# Nanobody mutations against a Parabacteroides DUF4248 protein

The target is the DUF4248 domain-containing protein from Parabacteroides.

Target sequence: MEQKAFVIRAYGVGELAGLYNPHLSHRGAVMQLRRWINHHGILKEKLAALGYHPGIRCFTPKQVACIVEHLGEP

Starting nanobody, numbered sequentially along the chain: QVQLVESGGGLVQAGDSLRLSCAASGRIDSIFAVAWFRQAPGKEREFVAAIRWTVGSTYYADSVRGRFTISKDNAKNTVNLRMNSLKSEDTAIYYCAALEGPDVSLIRRADGYDYWGQGTQVTVSS

This is the structural model for those sequences.
């Protein structure tokens, strides 16, 4: 594994988005992560149950674990 | 719409190497992953390898791990499959496919992929 070890913890939204899309701008990476959340079949609903809304600035560790379960690790 | 064009197939001998390329065009910003599948006569289409379009994570079938390498050329929007130590059982039509659905559970599943190339024949003689 050529890798950074990914750790389940709290992440800033831009921080996590940049890990998923490191060649995009900050805004582009955030928009792409939001697009994936919205277009996954069930991820948006699961995240909402954990307190997610589009205006949050940070994901909680539970929200990060949920994202990784459905989108894979960065 | 995403268009995929494969190239690089051919006839080679066992032990040889071959490099397949898959050029992606169109709405490439919607791609979650690109994969290679292969189909030998009389068999079902089989997962070979995949790469996450932006993340860069790679996935391999056990039968090709250590012999095949998937990579992406970001400047050319091209996914390459370098196939080393080819065996006669690698003989198949190789298909490039693109997955839009952002769901990691679909990466290895042919029925999850939205766009397909026309395929390129790889024949490995012994």
């Amino acid at each position: 594994m050529e890798q950074k070890a990914f750790v389940i913890r709290a992440y800033g939204v831009g921080e996590l988005a940049g890990l998923y899309n490191p060649h995009l701008s900050h805004r582009g990476a955030v928009m792409q992560l939001r697009r994936w959340i919205n277009h996954h079949g069930i991820l948006k609903e699961k995240l909402a149950a954990l307190g997610y809304h589009p205006g949050i600035r940070c994901f909680t560790p539970k929200q990060v674990a949920c994202i990784v379960e459905h989108l894979g690790e960065p | 719409q995403v268009q995929l064009v494969e190239s690089g197939g051919g006839l080679v001998q066992a032990g040889d190497s071959l490099r397949l390329s898959c050029a992606a065009s169109g709405r490439i910003d919607s791609i979650f992953a690109v994969a290679w599948f292969r189909q030998a006569p009389g068999k079902e289409r089989e997962f070979v390898a995949a790469i996450r379009w932006t993340v860069g994570s790679t996935y391999y079938a056990d039968s090709v791990r250590g012999r095949f390498t998937i990579s992406k050329d970001n400047a050319k929007n091209t996914v390459n499959l370098r196939m080393n130590s080819l065996k006669s059982e690698d003989t198949a039509i190789y298909y490039c496919a693109a997955l839009e659905g952002p769901d990691v559970s679909l990466i290895r599943r042919a029925d999850g992929y939205d766009y397909w190339g026309q395929g390129t024949q790889v024949t490995v003689s012994s």

All structures and binding outcomes here are computed predictions, and none has been measured.

## R52T

How would R52T change the binder's engagement with the target?

Result: It weakens predicted engagement, and the starting design remains the current lead. In CDR2, R52 hydrogen-bonds to the backbone of target L71. Threonine is probably too short to reach it, though the candidate cannot be placed reliably enough to check.

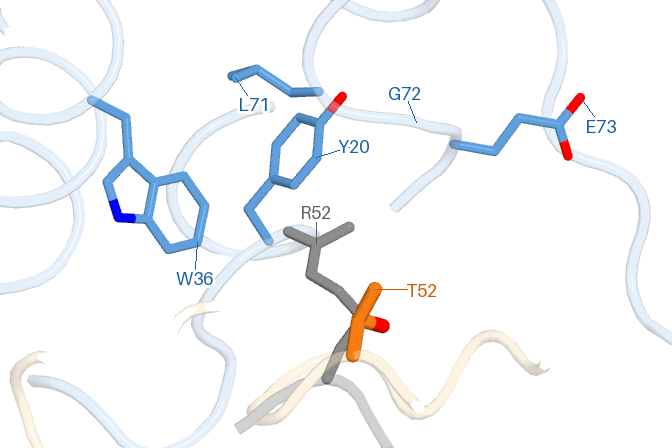
R52T beside target Y20, W36 and L71, with the old side chain gray, the new one orange and target residues blue. Here and below, any dashes link polar atoms that lie close in one sampled model; only those that persist from model to model count as bonds in the text.

## P102K

How does P102K stack up against the current lead on binding?

Result: Far behind it in the prediction, so proline stays. P102 in CDR3 rests against target W36 and H39. The lysine candidate has no dependable pose, but a flexible, charged chain seems a poor substitute for a compact ring on this aromatic surface.

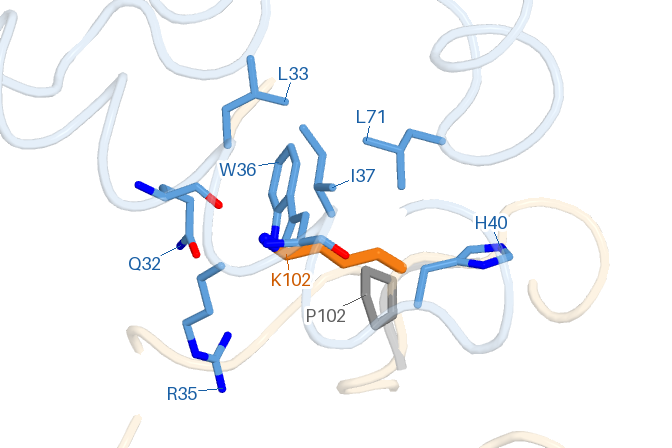
P102K laid onto the earlier design's pose, near target R35, W36 and H40.

## P102F

Should P102F be considered a gain-of-binding mutation?

Result: No, predicted binding falls sharply, and the mutation is dropped. Where this candidate would sit is uncertain. With lysine and phenylalanine both faring badly, the patch at target W36 and H39 may need proline's size or backbone rigidity beyond mere hydrophobicity.

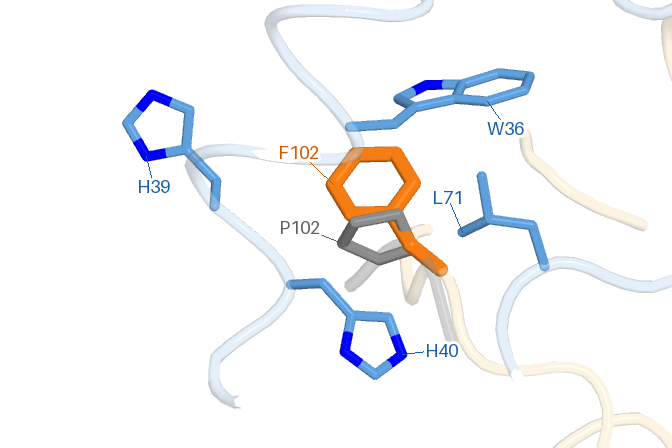
P102F with target W36, H39, H40 and L71.

## S57R

Would the binder bind better or worse after S57R?

Result: Better, as modelled, and this candidate becomes the current lead. Serine in CDR2 only grazes target E73. Arginine packs against it, forms a salt bridge with it, and hydrogen-bonds to the backbones of target K4, E73 and P74. Its length and positive charge appear to suit this acidic end of the target. Binder R52 also gains a hydrogen bond to the E73 backbone, while binder P102 loses its packing against target H39.

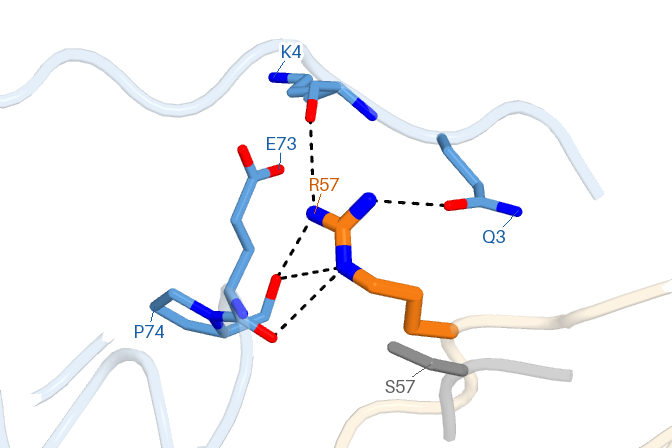
S57R with target Q3, K4, E73 and P74.

## T54K

How would T54K change engagement with the target?

Result: It is expected to weaken engagement and is set aside. In the current lead, T54 of CDR2 hydrogen-bonds to the backbone of target Y20. Lysine only skims target Y20 through H23, so losing that close polar contact probably explains the decline.

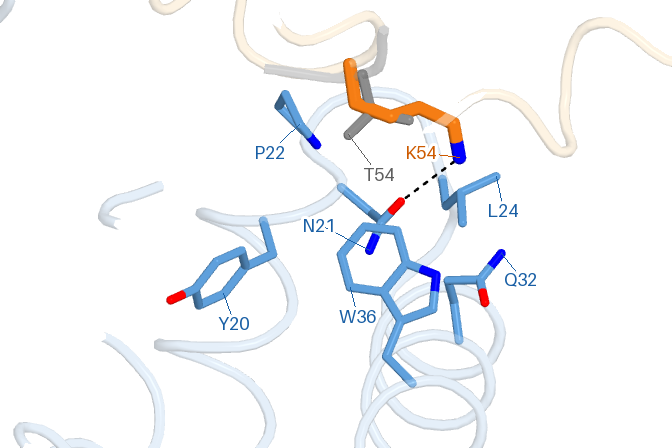
T54K with target Y20, N21 and P22.

## V55R and D103E

How does the candidate with V55R and D103E compare with the current lead?

Result: Behind it on predicted binding, so neither is kept. In CDR2, arginine retains valine's packing against target P74 but loses Y20. In CDR3, glutamate trades aspartate's packing against target H40 for hydrogen bonds to H40 and H70 and packing against H70. Binder P102 regains target H39, while binder R52 loses its bond to target E73. The new hydrogen bonds bring no net gain, and neither mutation can be blamed alone.

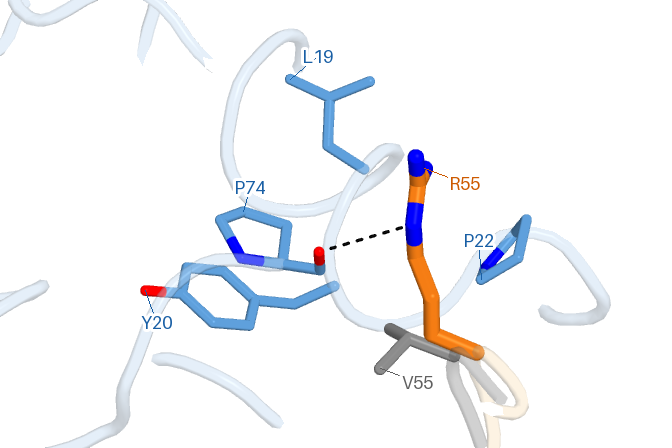
V55R with target L19, Y20, P22 and P74.

## G101T and D103S

Do G101T and D103S together make a gain-of-binding candidate?

Result: Yes, it gains predicted binding, and both CDR3 mutations join the current lead. Glycine has no steady target contact, whereas threonine brushes target H40. Serine replaces aspartate's packing against H40 with light contact to target H40 and H70. Between them, binder P102 now packs against target H39 and H40. The pair may help seat the proline, but their contributions cannot be separated.

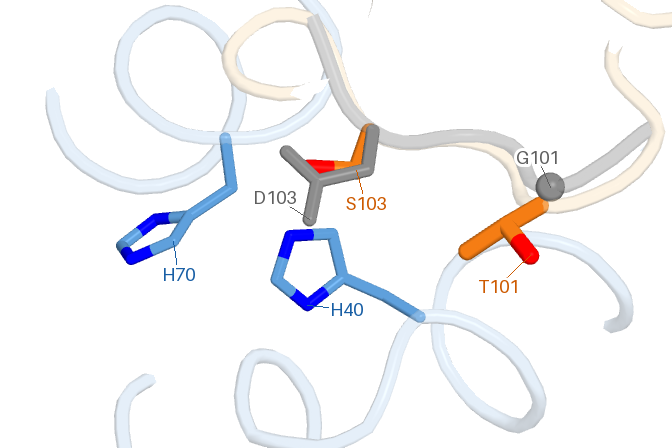
G101T and D103S with target H40 and H70.

## F32R and T101I

Would binding be better or worse after F32R and T101I?

Result: Much worse, by prediction, and both are discarded. F32 in CDR1 lies against target W36 and L71, while binder T101 only brushes target H40. No reliable pose emerges for the candidate. Putting a charge against that hydrophobic pair is a plausible cause, although isoleucine may also contribute.

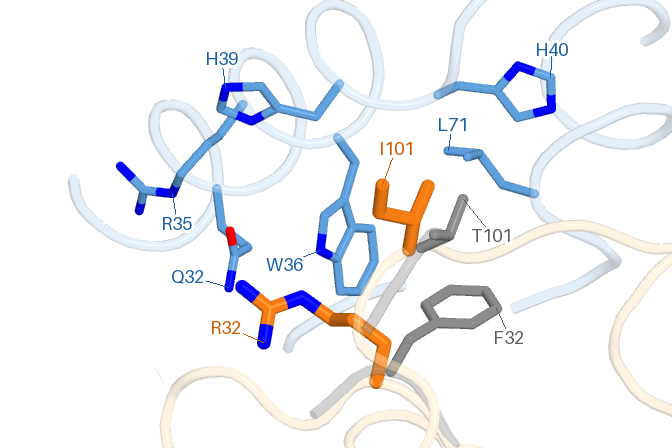
F32R and T101I laid onto the earlier design's pose, near target W36, H40 and L71.

## R52N

What would R52N do to the binder's engagement?

Result: It weakens modelled engagement, so arginine stays. Binder R52 hydrogen-bonds to the backbones of target L71 and E73, whereas asparagine makes no lasting contact. As with threonine, a short polar side chain seems unable to span the gap.

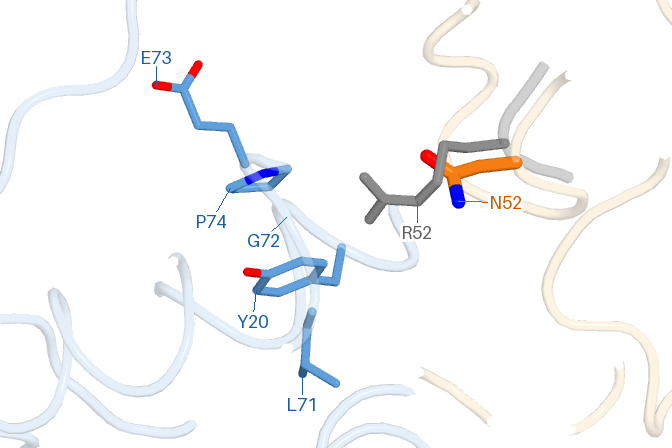
R52N with target Y20, L71, G72 and E73.

## V104L

Where does V104L stand against the current lead on binding?

Result: Ahead of it in the prediction, and leucine is carried forward. This CDR3 position keeps its backbone-to-backbone hydrogen bond with target H70. Valine packs against target H70, L71 and G72, while leucine here packs only against G72, and binder R57 loses its bond to the target E73 backbone. These contacts do not explain the improvement.

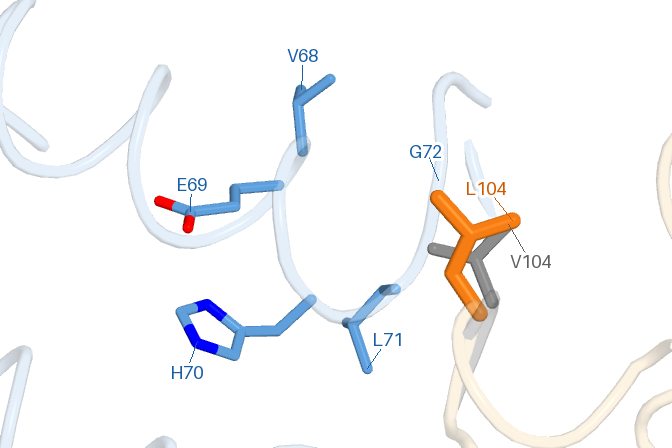
V104L with target H70, L71 and G72.

## S103F

Should S103F count as a gain-of-binding mutation?

Result: No, it brings a large predicted loss, and serine stays. Serine lightly touches target H40 and H70, whereas phenylalanine packs against target H39 and H40. Binder R57 regains its bond to the target E73 backbone, and the backbone of binder T58 loses one to target Q3. A bulky ring may disturb the fit beside binder P102, which would be consistent with the paired mutations involving serine and glutamate here.

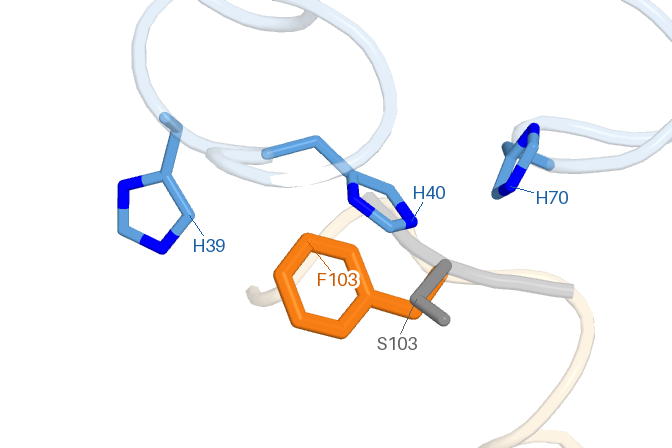
S103F with target H39, H40 and H70.

## L104Y

Would the binder bind better or worse with L104Y?

Result: Worse, as computed, so leucine is retained. Tyrosine preserves the backbone bond to target H70 and the packing against G72, and adds L71. Binder T54 and R57 gain hydrogen bonds to target N21 and the E73 backbone, respectively, but binder V55 loses its packing against target Y20. That loss may outweigh the additions.

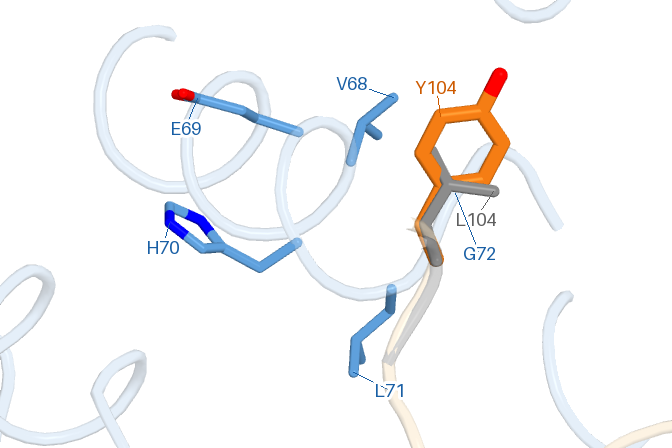
L104Y with target H70, L71 and G72.

## G56H

How would G56H change engagement with the target?

Result: It strengthens predicted engagement and enters the current lead. Glycine in CDR2 has no consistent target contact, while histidine lies against target M1. This added surface at the target's N-terminus probably helps, even though the backbone of binder T58 loses its hydrogen bond to target Q3.

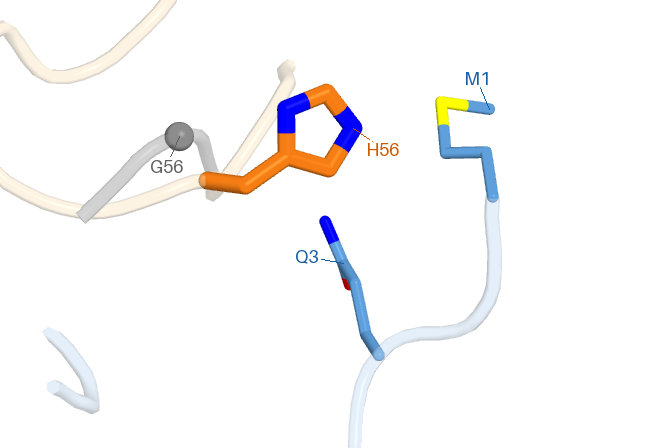
G56H with target M1 and Q3.

## V55Y and P102K

How does the candidate with V55Y and P102K stack up against the current lead?

Result: Far behind on computed binding, and neither is adopted. In the lead, binder V55 packs against target Y20 and P74, and binder P102 against target W36, H39 and H40. The candidate cannot be positioned with confidence. P102K alone is already very damaging in the starting design, so it could account for this loss, leaving tyrosine's effect unknown.

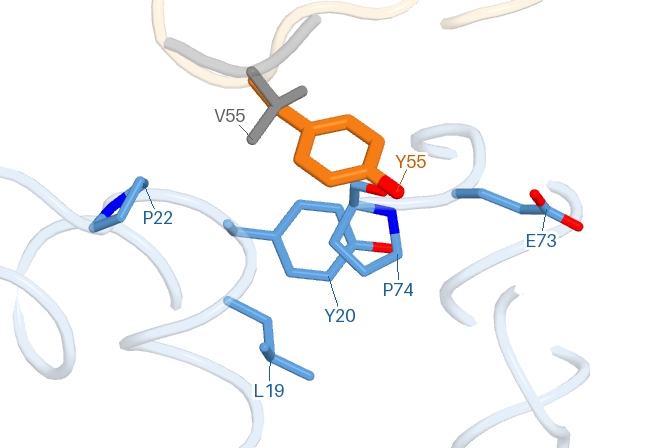
V55Y laid onto the earlier design's pose, near target Y20, P22 and P74.

## R57S

Is R57S a gain-of-binding mutation?

Result: No, predicted binding drops steeply, and arginine stays. Returning to serine removes the salt bridge with target E73, the packing against E73 and P74, and the bonds to the K4 and P74 backbones. Only a glancing contact with E73 remains. Binder R52 also loses target E73, and binder L104 loses the packing against target L71 that it shows in this lead. New hydrogen bonds from binder D29 and T54 to target Q32 and N21 apparently cannot compensate.

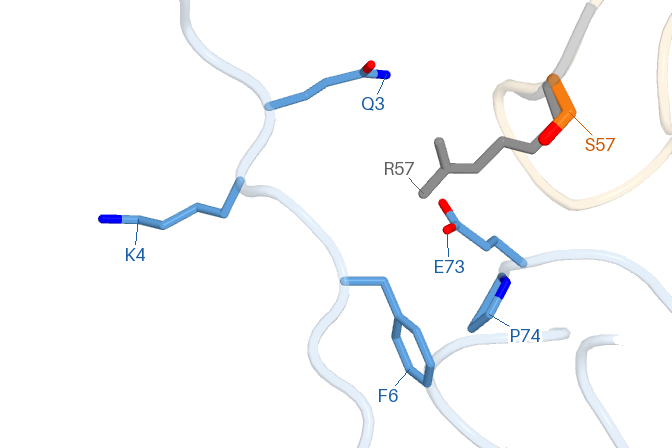
R57S with target K4, E73 and P74.

## T54D

Would binding be better or worse after T54D?

Result: It is predicted to be much worse, so threonine is kept. Aspartate still packs against target N21 but loses the hydrogen bond to the Y20 backbone. Binder R57 and L104 also lose packing against target E73 and L71, respectively. Both lysine and aspartate forfeit the Y20 bond, suggesting that this position needs a short hydrogen-bond donor.

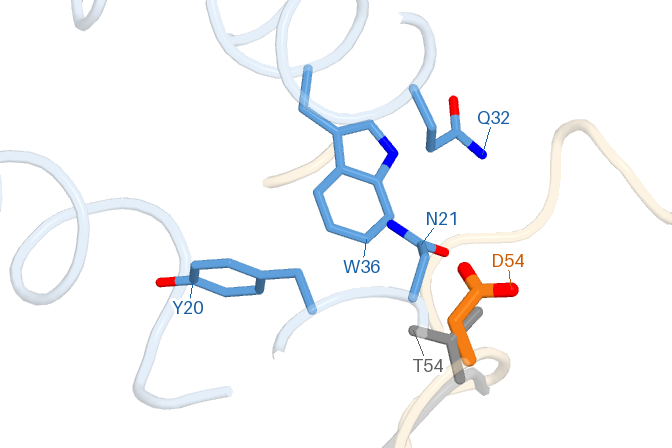
T54D with target Y20, N21, Q32 and W36.

## V55P

How would V55P alter the binder's engagement?

Result: It greatly weakens modelled engagement and is rejected. Like valine, proline packs against target Y20 and P74. However, binder T54 loses its packing against target N21, and binder R57 its bond to the target K4 backbone. Proline's constrained backbone may distort CDR2 and displace these neighbors.

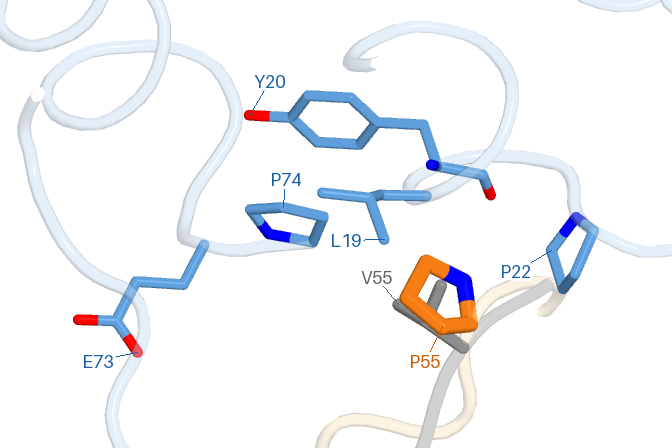
V55P with target Y20, P22 and P74.

## V55T and L104V

How does the candidate with V55T and L104V compare with the current lead?

Result: Behind it on expected binding, so the lead is unchanged. Threonine keeps the packing against target Y20 and P74. Valine keeps leucine's contacts and adds packing against target H70, while binder R57 and T58 regain hydrogen bonds to target E73 and Q3. The contacts offer no clear cause. Undoing the favorable V104L probably contributes, and a hydroxyl between nonpolar rings may too.

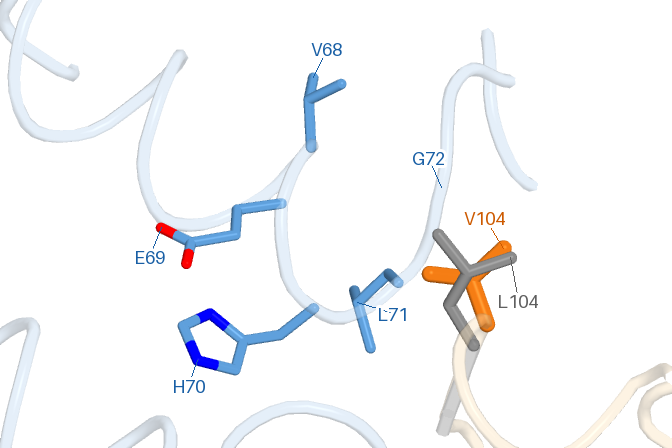
L104V with target H70, L71 and G72.

## The best design

The best design overall carries G56H, S57R, G101T, D103S and V104L. It is predicted to bind far better than the starting nanobody, and its interface is modelled with confidence.

Final sequence: QVQLVESGGGLVQAGDSLRLSCAASGRIDSIFAVAWFRQAPGKEREFVAAIRWTVHRTYYADSVRGRFTISKDNAKNTVNLRMNSLKSEDTAIYYCAALETPSLSLIRRADGYDYWGQGTQVTVSS

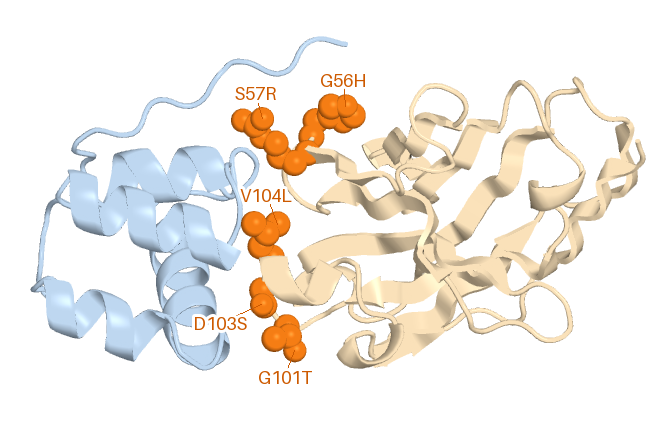
The whole final complex, with the target pale blue, the binder pale orange and side chains that differ from the start as orange spheres.

## What does this target want from a binder?

In CDR2, the predictions favor long, positively charged side chains at two positions. Binder R52 reaches the backbones of target L71 and E73, and binder R57 pairs with target E73 while bonding to the K4 and P74 backbones. Between them, the favored choices are a short donor, T54, for the target Y20 backbone, a small hydrophobic V55 against target Y20 and P74, and H56 against target M1.

On the target's helices, the predictions favor nonpolar rings: binder P102 against target W36, H39 and H40, and probably binder F32 against target W36 and L71, though F32 is never changed alone. Binder T101 and S103 are favored as a pair, with serine hydrogen-bonding to target H40 in the final model. At binder position 104, whose backbone bonds to target H70, leucine outperforms both valine and tyrosine.

The predictions argue against shortening either binder arginine, lysine or aspartate at 54, proline at 55, lysine or phenylalanine at 102, and aromatic bulk at 103 or 104. Extra contacts at a mutated position do not ensure better predicted binding, so each mutation is best judged across the whole interface.